# Antibody variants against a YfeK family protein

The target, a YfeK family protein from Pseudomonadota: MFNVIRISMMKRNALLFLLCTLFATPLLAKLNAHEEARIAAMLSALGEKKDLTFIRNGSSHNSEEAVSHLQLKLSKTRNRLDSAEQFIDNVASTSSVSGKPYLVRVDGKEETAQVFLHQLIAETDKTVKP

The starting antibody Fv, with VH and VL each numbered sequentially: VH: QVQLVQSGAEVKKPGASVKVSCKASGYTFTYYRIHWVRQAPGQGLEWMGRINSLLGATKYAPRLQDRVTMTRDTSTSTVYMELSSLRSEDTAVYYCARQLQFNIVGVPLDFYWGQGTTVTVSS VL: DVVMTQSPLSLPVTLGQPASISCKSSQSLLTFFGLNSLNWFQQRPGQSPRRLIYKGSNRDSGVPDRFSGSGSGTDFTLKISRVEAEDVGVYYCMQSKHFPWTFGQGTRLEIK

In silico complex, binder last:
Amino acid sequence: MFNVIRISMMKRNALLFLLCTLFATPLLAKLNAHEEARIAAMLSALGEKKDLTFIRNGSSHNSEEAVSHLQLKLSKTRNRLDSAEQFIDNVASTSSVSGKPYLVRVDGKEETAQVFLHQLIAETDKTVKP
Amino acid sequence: QVQLVQSGAEVKKPGASVKVSCKASGYTFTYYRIHWVRQAPGQGLEWMGRINSLLGATKYAPRLQDRVTMTRDTSTSTVYMELSSLRSEDTAVYYCARQLQFNIVGVPLDFYWGQGTTVTVSS
Amino acid sequence: DVVMTQSPLSLPVTLGQPASISCKSSQSLLTFFGLNSLNWFQQRPGQSPRRLIYKGSNRDSGVPDRFSGSGSGTDFTLKISRVEAEDVGVYYCMQSKHFPWTFGQGTRLEIK
């Protein structure tokens, strides 16, 4: 049943062990070490942003609080993610409770967290590449 | 095995500068911030600042911000702390310590310390 | 700067007996997420410090379970349920919520 999964994972690193399961293809989804490093670098950079305001459900938070929140969401969702982009798009961009987008304000400029984080990870990818 | 190995003891005159190194091994250097904490003889601990090992971004204690510079070299997994315009009250043991920046599965949540570097400032 | 005040500063204890160290912060250490940014460190004679407790009550890896942290907001306590000879040293609390990070003055634990 999961021979294809084993084969398609010839770039194995990511897969340490997925060994498949049962159906659970979504249950077998896991961030590989490279994707973990991409998310880690992005969150590290977010935590270093001075004068950043993260706006979540109408409340303002500084960069350290934003990182703590996103780390919490990552811890609850990482086994359902395959990529850093999925983390940004499906987890880090909106409140799971209200559905409202998160916003980021830096230097008086405001944009969605989704746009901001995609720009941020593109920058930090320069430091993570193999 | 995790190690933070610091450079050796230094004796300096007032007005000079000192640069202490902290070489990391046995772990993924870029996953951690490196903090510097000093301890004057017979005294408590004072936080000096920290550096993001991946990005090089720093945060310094306000009392020291005009005199301290922290840098890192990812190719050698080494952090440097430089303190300028030394005074006799800068005589202390200087420690580096690591702090995990964010939770990563399988990565230890600890606050491991280097062995310390004695800096003596005397006229 | 947030002032961290420890008491007592000197703590002679009989082997096998409990010990308790108080740490008070001039500002609340409770974060928005309900966590306390309070850490405890042990420094044995001639050694580098070692973290024992983080986030108010979580033991670091390898720390014996006779060490426990409690408290919230501004008042925190480190307890050692049964003091052993290897527990001799100076204990520091540290807050990591407010910039800059600050330590208490230290509590010297000695065996009577």

Every structure and outcome described here is a computational prediction, not a measurement.

1. VH A57, in CDR-H2, rests against target E48. What does VH A57K do? It is inferior by the score, so the starting design remains the current lead. The variant cannot be placed reliably on the target, leaving its contacts unknown. A lysine might seem a natural partner for glutamate, but VH R33 and VH R50 already pair with target E48, and there may be no room for another long, positive side chain.

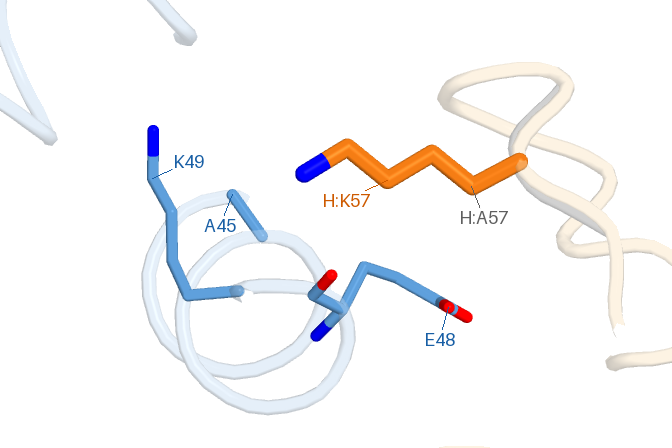
VH A57K, overlaid on the earlier pose near target A45, E48 and K49, with the old side chain gray, the new one orange and target residues blue. Throughout, dashed lines are the polar contacts of just the one model drawn; the text goes by what most predictions agree on, which may be fewer bonds.

2. VH N52 hydrogen-bonds to target S44 and E48 and also lies against the latter. How does the similarly shaped side chain of VH N52D fare? The calculation disfavors it, and the current lead stands. No dependable binding mode emerges. Aspartate lacks the amide with which asparagine donates hydrogen bonds, and its negative charge would probably repel target E48.

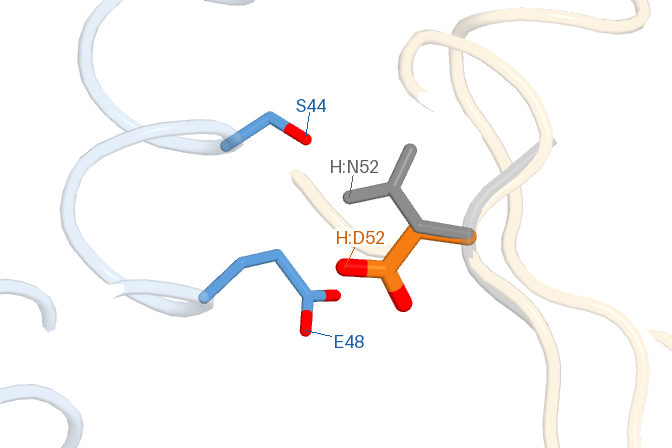
VH N52D, overlaid on the earlier pose beside target S44 and E48.

3. VH L54 makes a hydrophobic contact with target A41. What follows from VH L54F? This mutation is inferior by the score and is dropped. The predicted complex is too uncertain to show what the ring touches. One possibility is that a rigid aromatic group fits less easily than leucine against this helical surface.

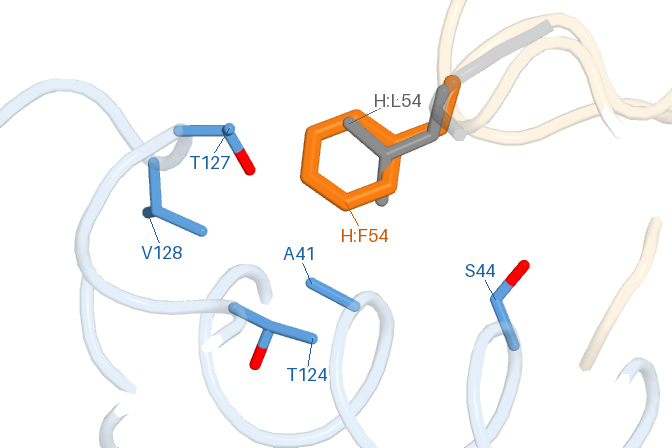
VH L54F with target A41, S44, T124, T127 and V128.

4. In CDR-H3, VH Q101 hydrogen-bonds to target S44 and VH N103 grazes target Q71 and R78, while in CDR-L1, VL F32 leans on target H61. How do VH Q101T, VH N103D and VL F32Y perform together? The combination is disfavored by the calculation, and none of it is kept. Its position on the target is unresolved. Threonine may be too short to reach target S44, but this trial cannot assign the loss to any one mutation.

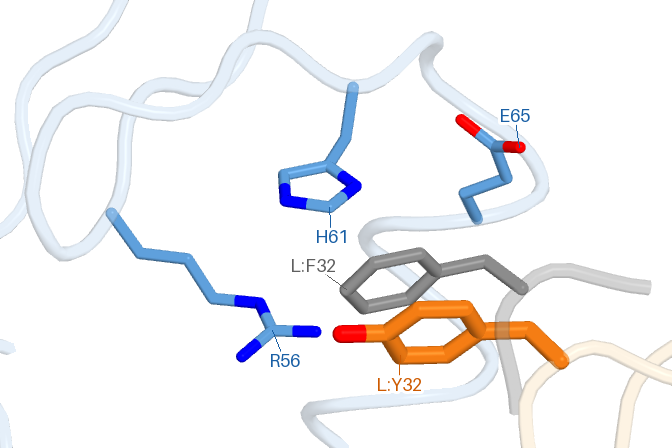
VL F32Y with target R56, H61 and E65.

5. VH F102 sits against target A40, S44 and Q71. What is the effect of VH F102V? The variant is far superior by the score and becomes the current lead. Valine keeps those partners and adds target L43, while nearby VH I104 now meets target A40. A smaller side chain can thus reach more of a surface, probably because the bulky ring was keeping the loop from settling against the target's helices.

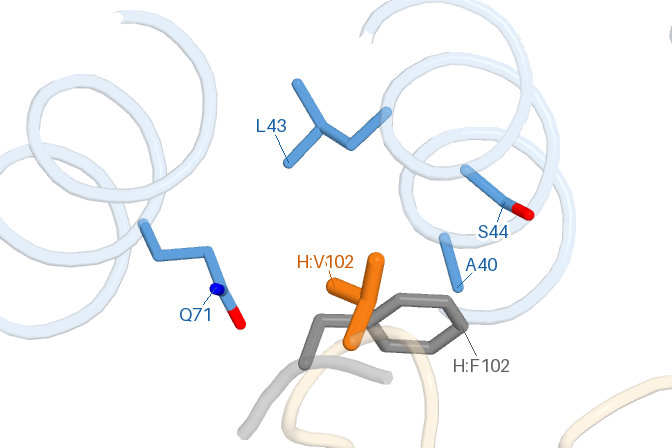
VH F102V among target A40, L43, S44 and Q71.

6. In the current lead, VL F32 touches target H61 and E65. What does VL F32Y do on its own? The calculation disfavors it, so phenylalanine stays. Tyrosine retains the contact with target H61 but loses target E65. Its added hydroxyl may be awkward to accommodate, nudging the ring away from the glutamate.

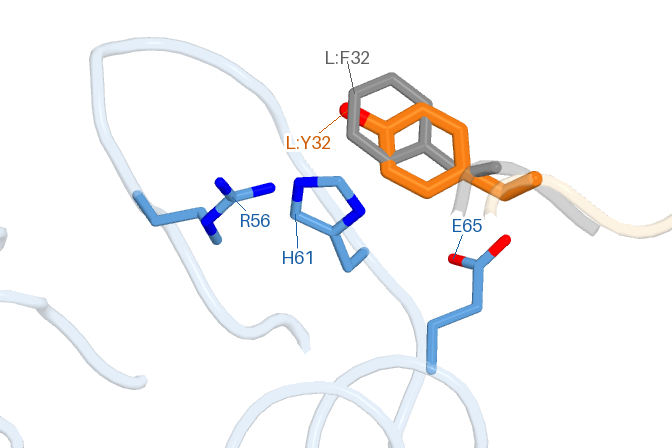
VL F32Y beside target R56, H61 and E65.

7. The neighboring VL F33 lies against target S68 and H69. How does VL F33L compare? It is favored by the calculation and joins the current lead. Leucine has the same partners, and VL F32 now reaches target H69 as well. The likely benefit is indirect, with a slimmer side chain making room for the adjacent ring.

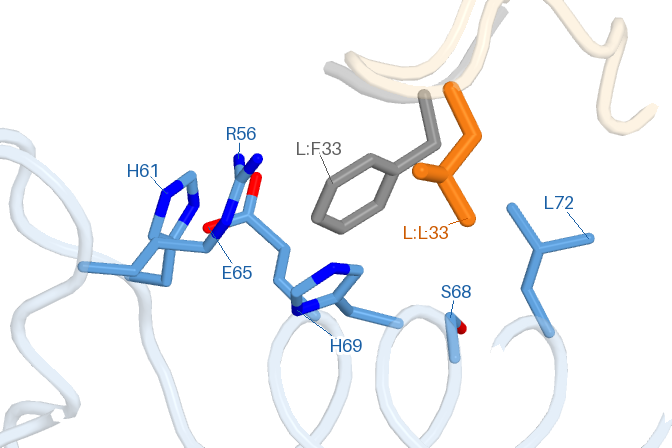
VL F33L with target H61, E65, S68, H69 and L72.

8. VH V105 contacts R78 in a loop of the target. What happens with the longer, polar side chain of VH V105Q? The result is far inferior by the score, and the mutation is discarded. Glutamine still touches target R78, and VL L33 gains a contact with target L72, so the contacts do not explain the drop. Crowding, or the cost of burying an amide without a hydrogen-bond partner, could contribute.

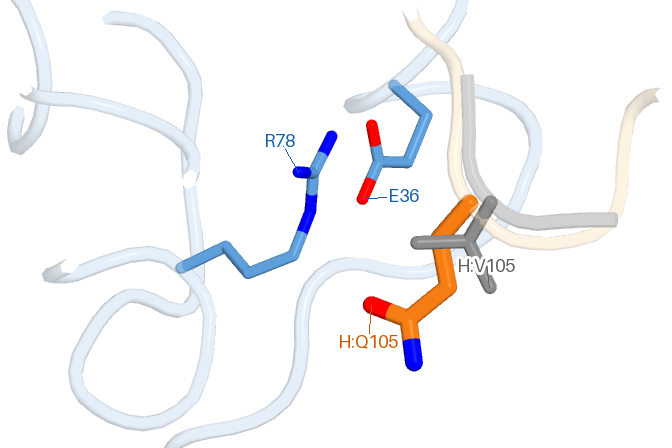
VH V105Q near target E36 and R78.

9. VL F32 now spans target H61, E65 and H69. How does the design respond to VL F32G? The calculation strongly disfavors it, leaving the current lead in place. Glycine makes only a glancing contact with target E65 and none with the histidines. Losing the ring's packing is the probable cause, perhaps compounded by a more flexible loop.

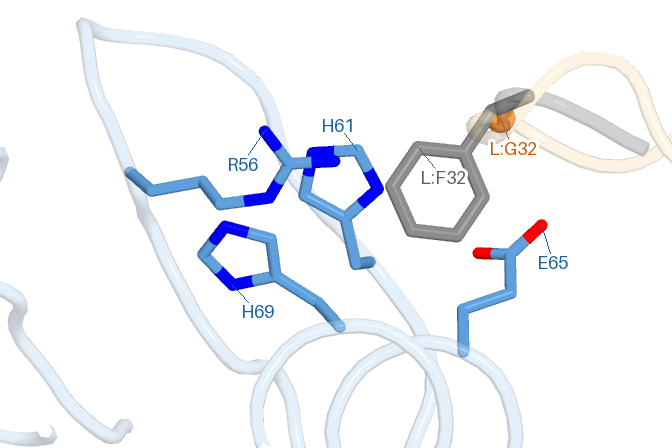
VL F32G with target R56, H61, E65 and H69.

10. What if the same aromatic ring, set against target H61, E65 and H69, is replaced through VL F32P? This variant is inferior by the score and is not kept. Proline rests on target E65, and VL L33 picks up target L72, but VL P32 reaches neither histidine. Together with tyrosine and glycine, this suggests that the site suits a broad ring with no polar substituent.

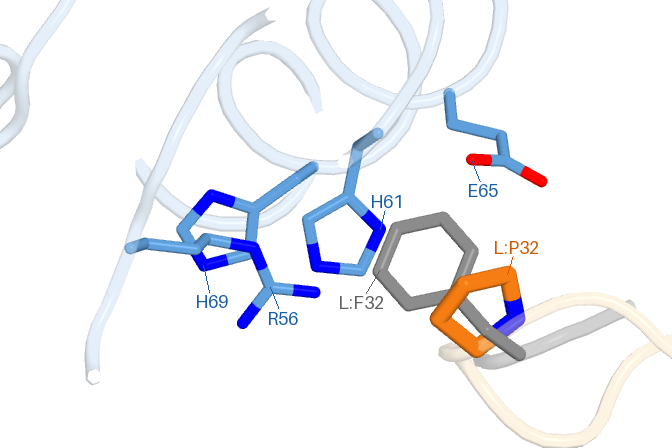
VL F32P with target R56, H61, E65 and H69.

11. VH N103 forms a backbone hydrogen bond with target Q71. What comes of VH N103P? It is disfavored by the calculation, and asparagine remains. Proline touches target Q71 without the hydrogen bond, while VH K59 gains a salt bridge to target E64 and VL L33 meets target L72. Proline has no backbone NH and restricts the loop's shape, and the lost bond or added strain may outweigh those gains.

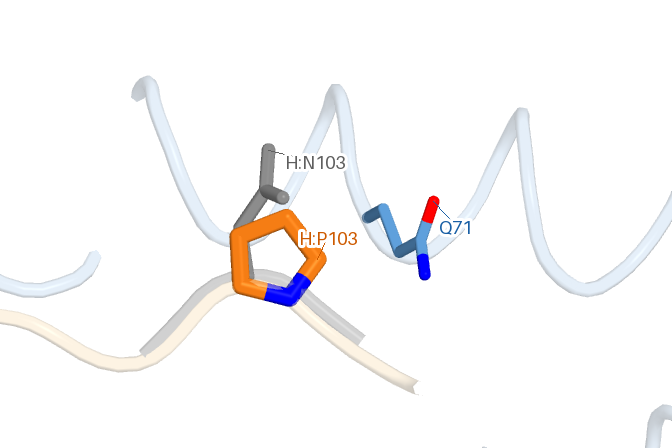
VH N103P beside target Q71.

12. VH R33, in CDR-H1, forms salt bridges with target E48 and E64, VH V105 touches target R78, and VL L35 has no consistent target partner. How do VH R33F, VH V105A and VL L35D fare as a set? They are superior by the score, and all three pass into the current lead. VH F33 only brushes target E48, VH A105 still meets target R78, and VL D35 makes no lasting contact. Meanwhile, VH K59 forms a salt bridge with target E64, and VH N103 adds a backbone hydrogen bond to target R78. The lysine may partly stand in for the lost arginine, and alanine may let CDR-H3 approach more closely, but no mutation can be credited individually.

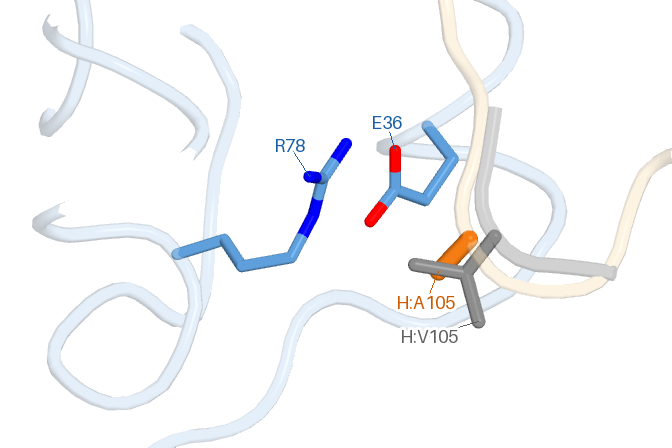
VH V105A near target E36 and R78.

13. VH R50 forms a salt bridge with target E48, VH V102 nestles against target A40, L43 and Q71, and VH I104 touches target E36 and A40. What results from combining VH R50V, VH V102I and VH I104V? The calculation heavily disfavors the set, so the current lead is unchanged. The antibody shifts on the target, and none of the new residues holds a stable contact. Removing the remaining arginine partner of target E48 is a plausible cause, although the altered shapes in CDR-H3 could also matter.

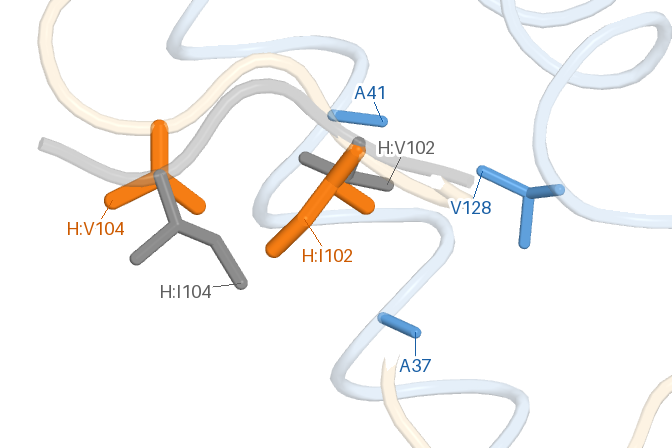
VH V102I and VH I104V near target A37, A41 and V128, with the earlier binder overlaid on the new pose.

14. VH Y31 rests on target A37. What does the larger ring of VH Y31W bring? The two designs are about level by the score, and tyrosine is retained. Tryptophan only skims target A37, and VH I104 loses its contact with target E36. These contacts seem to matter little, or their loss is offset in some unseen way.

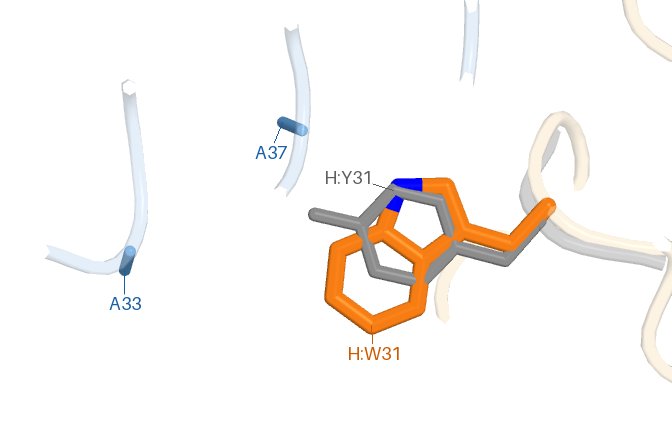
VH Y31W with target A33 and A37.

15. VH A105 lies against target R78. Where does VH A105P rank? It is neither favored nor disfavored by the calculation, and the current lead keeps alanine. Proline touches target E36 as well as R78, while VH I104 lets go of target E36. One contact appears to be traded for another, and a compact, nonpolar residue seems acceptable here.

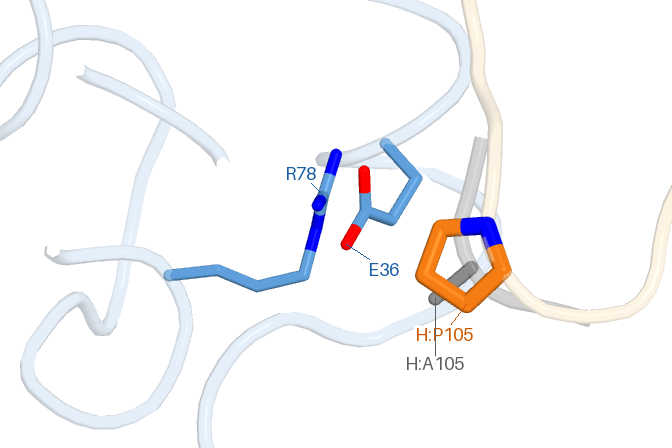
VH A105P near target E36 and R78.

The best design overall comes from trial 12 and is far superior to the start by the score. It carries VH R33F, VH F102V, VH V105A, VL F33L and VL L35D, and its interface is predicted with confidence.

Its sequence: VH: QVQLVQSGAEVKKPGASVKVSCKASGYTFTYYFIHWVRQAPGQGLEWMGRINSLLGATKYAPRLQDRVTMTRDTSTSTVYMELSSLRSEDTAVYYCARQLQVNIAGVPLDFYWGQGTTVTVSS VL: DVVMTQSPLSLPVTLGQPASISCKSSQSLLTFLGDNSLNWFQQRPGQSPRRLIYKGSNRDSGVPDRFSGSGSGTDFTLKISRVEAEDVGVYYCMQSKHFPWTFGQGTRLEIK

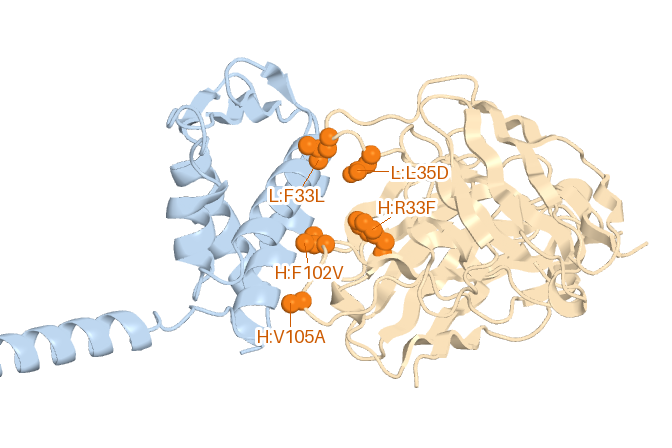
The whole final complex, with the target pale blue, the binder pale orange and side chains that differ from the start as orange spheres.

Against this target, the predictions favor modestly sized, nonpolar side chains where CDR-H3 presses on the surface. The clearest case is valine over phenylalanine at VH 102, facing target A40, L43 and Q71, with VH I104 alongside on target E36 and A40. At VH 105, beside target R78, alanine and proline are comparable, whereas glutamine is strongly disfavored relative to valine. Hydrogen bonds complete the loop's modelled grip, from VH Q101 to target S44 and through the backbone between VH N103 and target Q71 and R78.

Around target E48, the favored design supplies a positive charge from VH R50, a neutral amide from VH N52 and a small neighbor in VH A57. VH K59 pairs with target E64, and VH L54 and VH L55 cover target A41 and A45. The salt bridges of VH R33 appear dispensable, at least alongside the other mutations of trial 12. In CDR-L1, the predictions favor phenylalanine at VL 32, against target H61, E65 and H69, next to leucine at VL 33, against target S68 and H69.

They argue against aspartate at VH 52, phenylalanine at VH 54, lysine at VH 57 and proline at VH 103, and against tyrosine, glycine or proline at VL 32. Replacing VH R50 also looks risky, though that evidence comes only from a combination of mutations.